Designing a minibinder against UPF0102 protein CMD01_03510

The target is UPF0102 protein CMD01_03510, from Bacteroidota.

Target sequence: MEKRINIGQKGEDFAIDYLQKNGYTIVERNWRFKKYEIDIIAHKDHQICFIEVKTRAVNTLVQAKNALSTLQEKRILTAANSYLQLHEIDLDPRFDLIAITNHQNSLTLEHIKNAFYPTID

Starting binder: QERMTPKEVSEIHTALRERFNAQFDGMSDAQAVEIERAMYALQLLYIDGKDVPAAEVERRRDEIIALLEAAQ

Here is the predicted structure of the unmutated complex.
Amino acid sequence: MEKRINIGQKGEDFAIDYLQKNGYTIVERNWRFKKYEIDIIAHKDHQICFIEVKTRAVNTLVQAKNALSTLQEKRILTAANSYLQLHEIDLDPRFDLIAITNHQNSLTLEHIKNAFYPTID
Amino acid sequence: QERMTPKEVSEIHTALRERFNAQFDGMSDAQAVEIERAMYALQLLYIDGKDVPAAEVERRRDEIIALLEAAQ
Repeated sequence: MEKRINIGQKGEDFAIDYLQKNGYTIVERNWRFKKYEIDIIAHKDHQICFIEVKTRAVNTLVQAKNALSTLQEKRILTAANSYLQLHEIDLDPRFDLIAITNHQNSLTLEHIKNAFYPTID
Repeated sequence: QERMTPKEVSEIHTALRERFNAQFDGMSDAQAVEIERAMYALQLLYIDGKDVPAAEVERRRDEIIALLEAAQ
């Protein structure tokens, strides 16, 4: 009998544990508001970090740093702007990717800080 | 219990976030904004890592629950 594992949920739990061990304070997990979704909001030092988590199989050919499409980046930027304005937050925003790879019942993690920046169109 | 640890308050916040997320589709924009701001006020009580007066946590929790019930 094969155990059923929710890889996405296990990946998010793994990312939360990693962040806390590396000095981040978790502000929100699975923040949803209107059409906005952000996987993790955390802060460390004078930055507020909007973090996307991607859980991937070991055989993917896409490097972690390229896991976000331009459309996904724009969606995250729009959601983060809404969060910052709603709560009048005066911290420097940072946009990260955590890529989690499942290796035969073990997980590895790559944390890409500043995975993208707000751009002038 | 006179004070709560940040972990205890964080667990209350997480549970309320789950309820809010489950009800969101039935809310007006004004209701959703009001609840979101109340959720953030609760989160600020524990973000600095200090124990929090239980009465203050309970008052904010009860306010959020009342807003969620009114939005049903």

Nothing here is measured in a lab: every structure and every outcome is a model's prediction.

1. What does E36R do to the starting design, our initial template? Glu36, in the binder's second helix, hydrogen-bonds to target Trp31 and His87 and rests against Phe33 and Leu86, despite the like charge of target Glu28 nearby. The candidate ranks far worse, and the model cannot place it reliably. Arginine might seem a better neighbor for Glu28, but it cannot accept hydrogen bonds as glutamate does, which probably matters more.

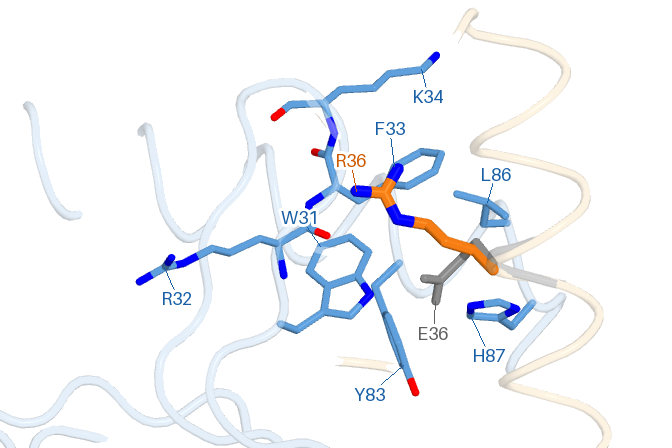
E36R laid onto the earlier pose near target Trp31, Phe33 and His87, with the old side chain gray, the new one orange and target residues blue. Throughout, dashed lines are the polar contacts of just the one model drawn; only those that persist from model to model count as bonds in the text.

2. How does V52S fare? Binder Val52 lies in a loop and has no lasting contact with the target. Predicted binding is stronger, and this becomes the template. Ser52 makes no steady contact either. Elsewhere, binder Gln43 gains a hydrogen bond to target Glu28 and Ile47 leaves target His43, but the contacts give no clear explanation.

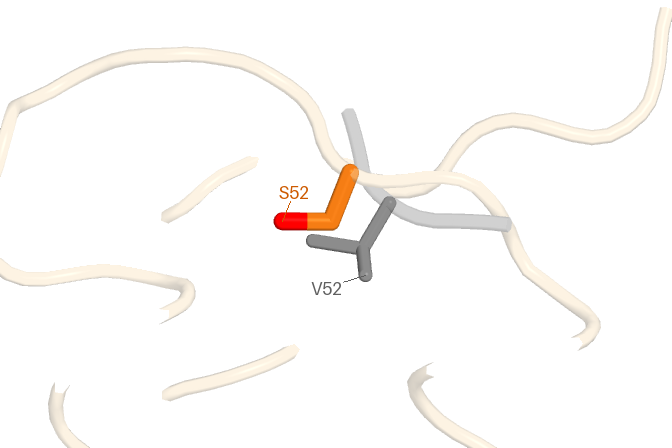
V52S, with no target residue near enough to draw.

3. What comes of E18S/F24M/E36A? In the binder's first helix, Glu18 has no regular partner and Phe24 lies against target Phe33 and Lys34, while Glu36 bonds to Trp31 and His87. The candidate is far inferior by the score. Ser18 stays out of contact, Met24 meets Arg32 and Phe33, and Ala36 keeps only Phe33. Losing the glutamate's hydrogen bonds is a plausible cause, though the three changes cannot be separated.

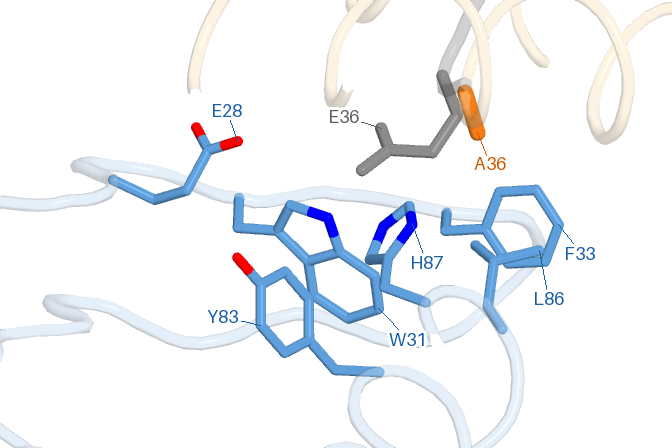
E36A beside target Trp31, Phe33, Leu86 and His87.

4. What is the effect of Q43V? Gln43, in the binder's second helix, touches target Val27 and hydrogen-bonds to Glu28 and Tyr83. Predicted binding is much stronger, and the candidate takes over as template. Val43 keeps only the Val27 contact, but binder Tyr40 now reaches target Tyr83, Tyr46 reaches Thr25, and Ile47 reaches Val27. A compact nonpolar side chain seems to let the helix settle closer, outweighing the lost hydrogen bonds.

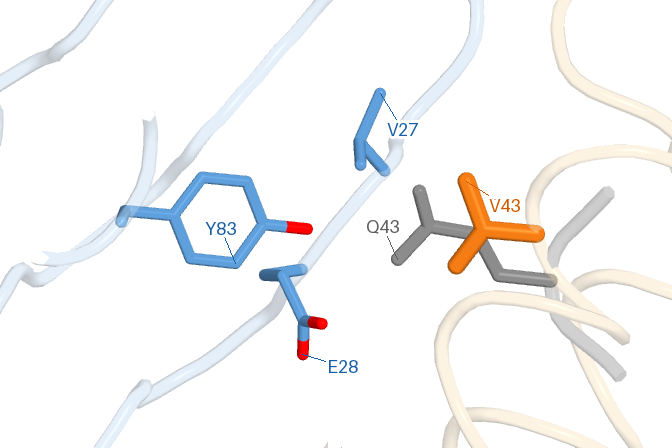
Q43V with target Val27, Glu28 and Tyr83.

5. Where does A32W/R37Y/Y40L lead? Along the binder's second helix, Ala32 grazes target Phe33, Arg37 leans on Leu86, and Tyr40 covers Tyr83, His87 and Ile89. The model finds this candidate far less likely to bind and gives it no dependable placement. Leucine may cover Tyr40's patch poorly, or the two new rings may crowd the interface.

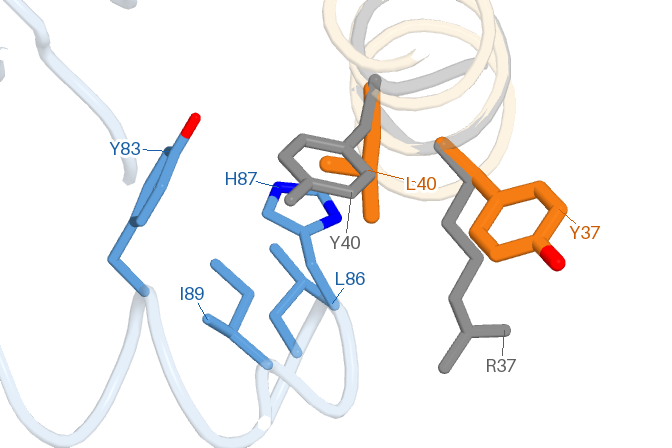
R37Y and Y40L laid onto the earlier pose near target Tyr83, Leu86, His87 and Ile89.

6. What happens with R17K/N21M/E36Y? Binder Arg17 forms a salt bridge with target Glu28 and lies against Trp31. Asn21 bonds to the backbone of target Asn30 and touches Arg32, and Glu36 holds Trp31 and His87. The set is predicted to be strongly deleterious, leaving the binder's position uncertain. Lysine keeps the charge but lacks arginine's flat tip, methionine cannot make asparagine's bond, and tyrosine is no carboxylate, so any of them could contribute.

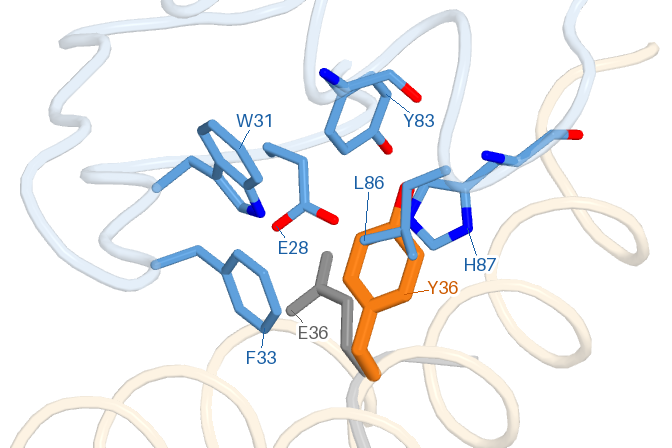
E36Y laid onto the earlier pose near target Glu28, Trp31 and His87.

7. And R17A/N21Q/E36M? These replace the same three binder residues, which link to target Glu28, Asn30, Trp31 and His87. The candidate ranks far worse, with no trustworthy complex. Alanine cannot form the salt bridge and methionine offers Glu36's length without its charge, so the polar links that orient both helices are probably weakened together.

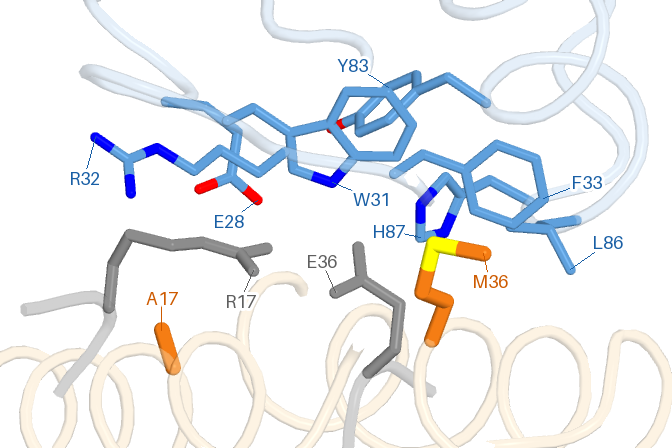
E36M and R17A near target Glu28, Trp31, Arg32 and His87.

8. How does the template respond to S10R/E36V/Y40H? Ser10, in the binder's first helix, brushes target Ile26, Glu36 bonds to Trp31 and His87, and Tyr40 spans Tyr83, His87 and Ile89. Predicted binding is much weaker, and no convincing arrangement emerges. Valine cannot hydrogen-bond through its side chain and histidine is smaller than tyrosine, both possible costs. Arg10's share is unknown.

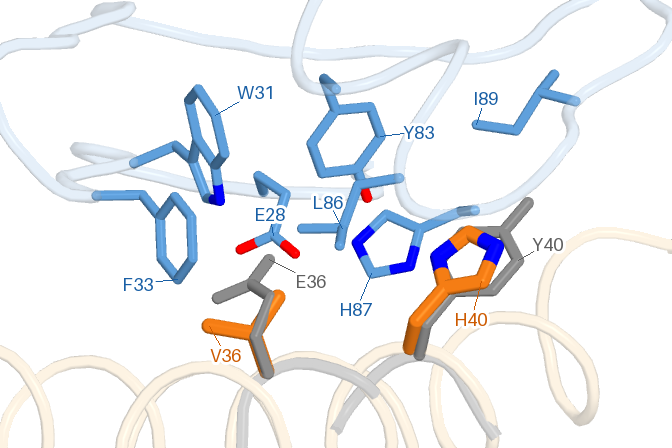
E36V and Y40H laid onto the earlier pose near target Trp31, Tyr83, His87 and Ile89.

9. What does Y40R do by itself? The binder's Tyr40 ring sits against target Tyr83, His87 and Ile89. By the score, the candidate is far inferior. Arg40 touches His87 and bonds to its backbone but gives up the other two residues, while binder Val43 and Tyr46 lose target Val27 and Thr25. The broad ring likely seats this whole stretch of helix in a way a flexible, charged chain cannot.

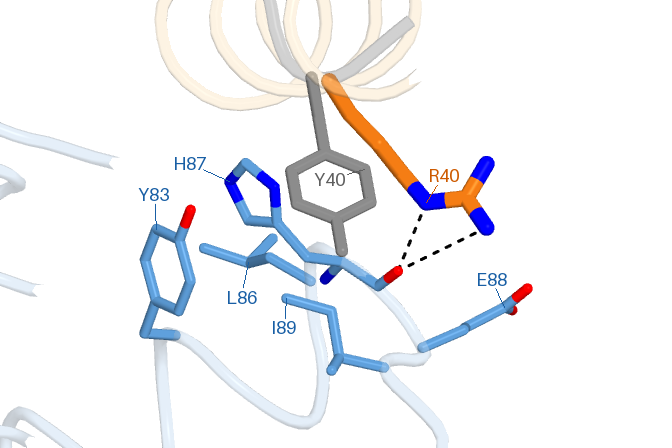
Y40R with target Tyr83, His87 and Ile89.

10. What follows from N21D/R37E/Y40Q? Binder Asn21 engages target Asn30 and Arg32, Arg37 touches Leu86, and Tyr40 lies on Tyr83, His87 and Ile89. By the model, the candidate is much less likely to bind. It docks differently, with Asp21 against target Leu71 and salt-bridged to Arg75, and with neither Glu37 nor Gln40 in steady contact. The new salt bridge probably reflects the loss of the original fit.

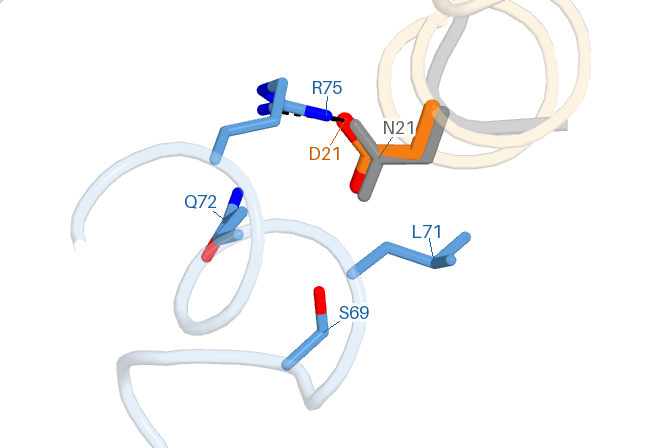
N21D, with the old binder laid onto the new pose, near target Leu71 and Arg75.

11. What about E36Y on its own? Binder Glu36 bonds to target Trp31 and His87, between Phe33 and Leu86. The change is predicted to be strongly deleterious, and the model settles on no reliable complex. It would therefore be enough to account for candidate 6. Even among aromatic neighbors, a ring apparently cannot replace the carboxylate's hydrogen bonds.

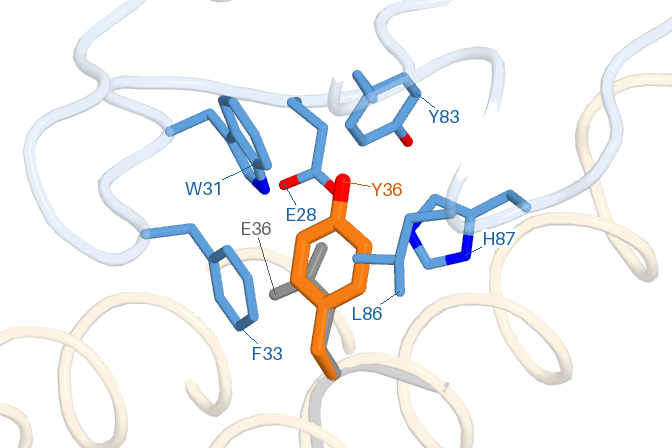
E36Y laid onto the earlier pose near target Trp31, Phe33, Leu86 and His87.

12. How does A32I compare? Binder Ala32 only skims target Phe33. The candidate ranks about level, so the template stays. Ile32 sits more fully on Phe33, and target Arg32 gains a contact with binder Phe24 and a salt bridge with Asp25. These additions bring no clear benefit, perhaps because they lie at the interface's edge.

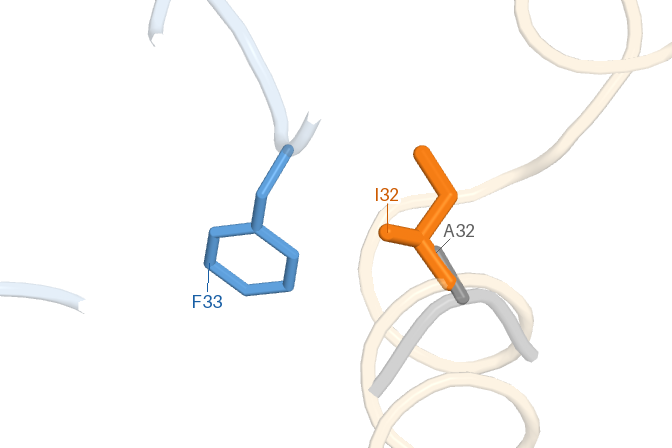
A32I beside target Phe33.

13. And A32F, at the same light contact between binder Ala32 and target Phe33? It is predicted to be neutral and is not kept. Binder Phe32 meets target Phe33, and Asn21 and Phe24 add contacts with target Arg32, but Glu36 loses touch with Phe33. The position seems to tolerate bulk without rewarding it alone.

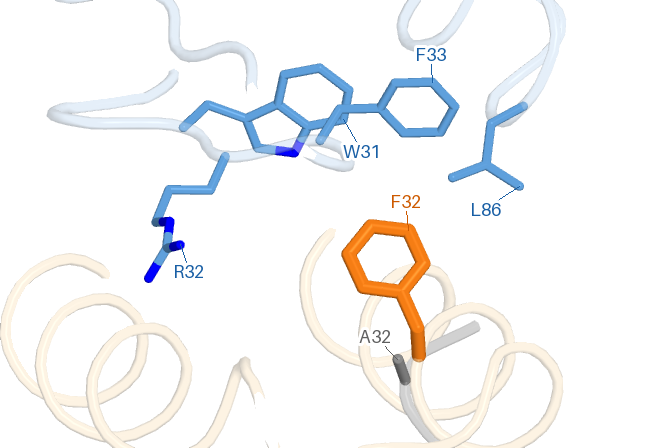
A32F near target Trp31, Arg32, Phe33 and Leu86.

14. What does T14I/A32M/V33L bring? Thr14, in the binder's first helix, is in faint contact with target Arg29, while Ala32 grazes target Phe33 and Val33 rests on it. Predicted binding is stronger, and this is the new template. Ile14 lies against Ile26 and Arg29, and Met32 and Leu33 both meet Phe33. Binder His13 and Tyr46 gain hydrogen bonds to the backbone of target Val27 and Ile26, respectively, and Phe24 reaches Arg32. Fuller nonpolar contact at both ends of the site may help, but no single change can be credited.

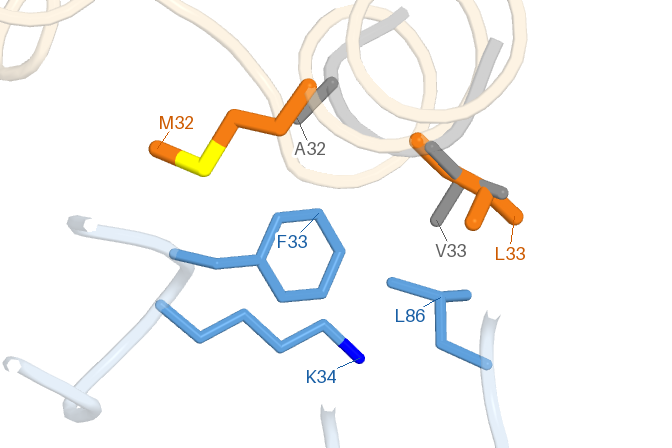
V33L and A32M near target Phe33, Lys34 and Leu86.

15. How does Y46I/I47L/R60K turn out? Binder Tyr46 touches target Thr25 and bonds to the backbone of Ile26 and Val27. Ile47, in the following loop, contacts Val27 and His43, with a backbone bond to the latter, and Arg60 in the third helix has no steady partner. Predicted binding is about unchanged, and the template stands. Ile46 makes only glancing contacts, Leu47 meets His43, Ile89 and Leu91, and Lys60 stays free. Binder Tyr40 gains a bond to the His87 backbone, while Arg17, Glu36 and Tyr40 each shed a contact. Gains and losses may roughly cancel.

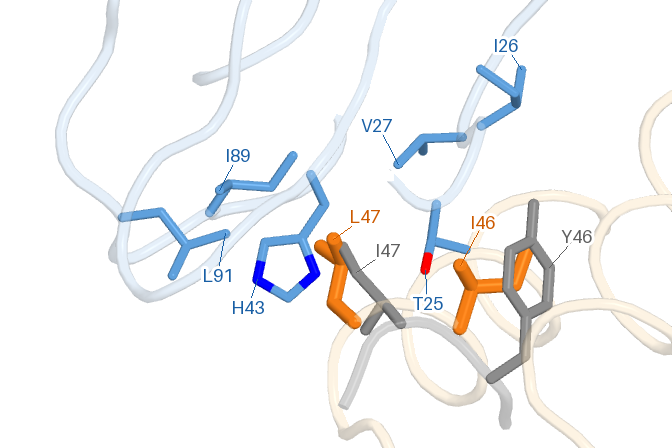
I47L and Y46I near target Thr25, Ile26, Val27, His43, Ile89 and Leu91.

16. What results from L33I/E36R/Y40D? Binder Leu33 rests on target Phe33, Glu36 bonds to Trp31 and His87, and Tyr40 covers Tyr83, His87 and Ile89. The candidate ranks far worse and cannot be docked with confidence. E36R was already very costly alone, and a small acid in place of Tyr40 probably adds to the damage. The effect of Ile33 cannot be judged.

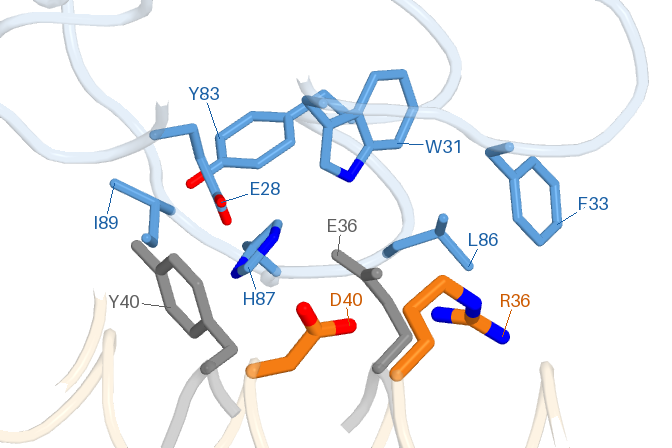
E36R and Y40D near target Trp31, Tyr83, His87 and Ile89.

17. What does I47L do alone? Binder Ile47 contacts target Val27 and His43, bonding to the latter through its backbone. The change is predicted to be neutral and is not carried forward. Leu47 keeps only side-chain contact with His43, which suggests that the exact fit of this loop residue matters little.

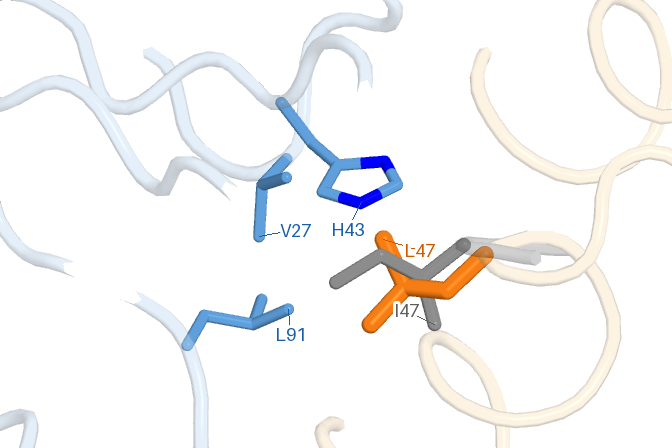
I47L with target Val27, His43 and Leu91.

The best design overall is candidate 14, carrying T14I/A32M/V33L/Q43V/V52S. It ranks far better than the start, and its interface is predicted with confidence.

Final binder: QERMTPKEVSEIHIALRERFNAQFDGMSDAQMLEIERAMYALVLLYIDGKDSPAAEVERRRDEIIALLEAAQ

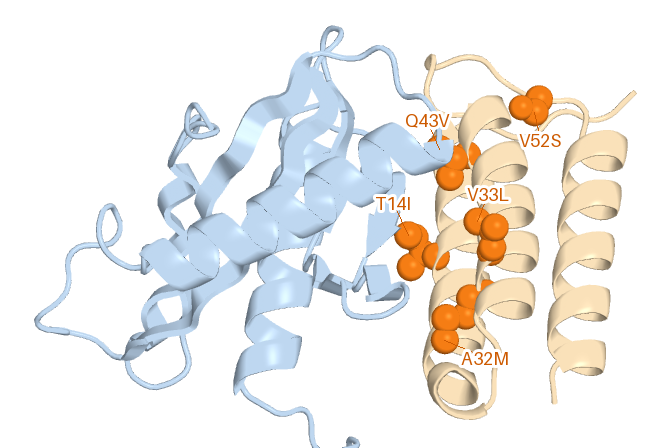
The final complex, with the target pale blue, the binder pale orange and side chains that differ from the start as orange spheres.

What does this target want from a binder? Above all, the predictions favor glutamate at binder position 36, bonding to target Trp31 and His87, and tyrosine at 40, covering Tyr83, His87 and Ile89. Every candidate that replaces either ranks far worse, though only E36R, E36Y and Y40R are tested singly. They also favor compact, nonpolar valine over glutamine at 43, against target Val27, and serine at 52, for unclear reasons.

In the first helix, the best model retains Arg17 paired with target Glu28, Asn21 bonded to the Asn30 backbone and Phe24 against Arg32, Phe33 and Lys34, although none is tested alone. Larger nonpolar side chains at binder positions 14, 32 and 33 are favored as a group, and positions 32, 46 and 47 allow some variety. The predictions argue against giving up Glu36 to relieve its like charge with target Glu28, and against trading Tyr40's ring for a charged side chain.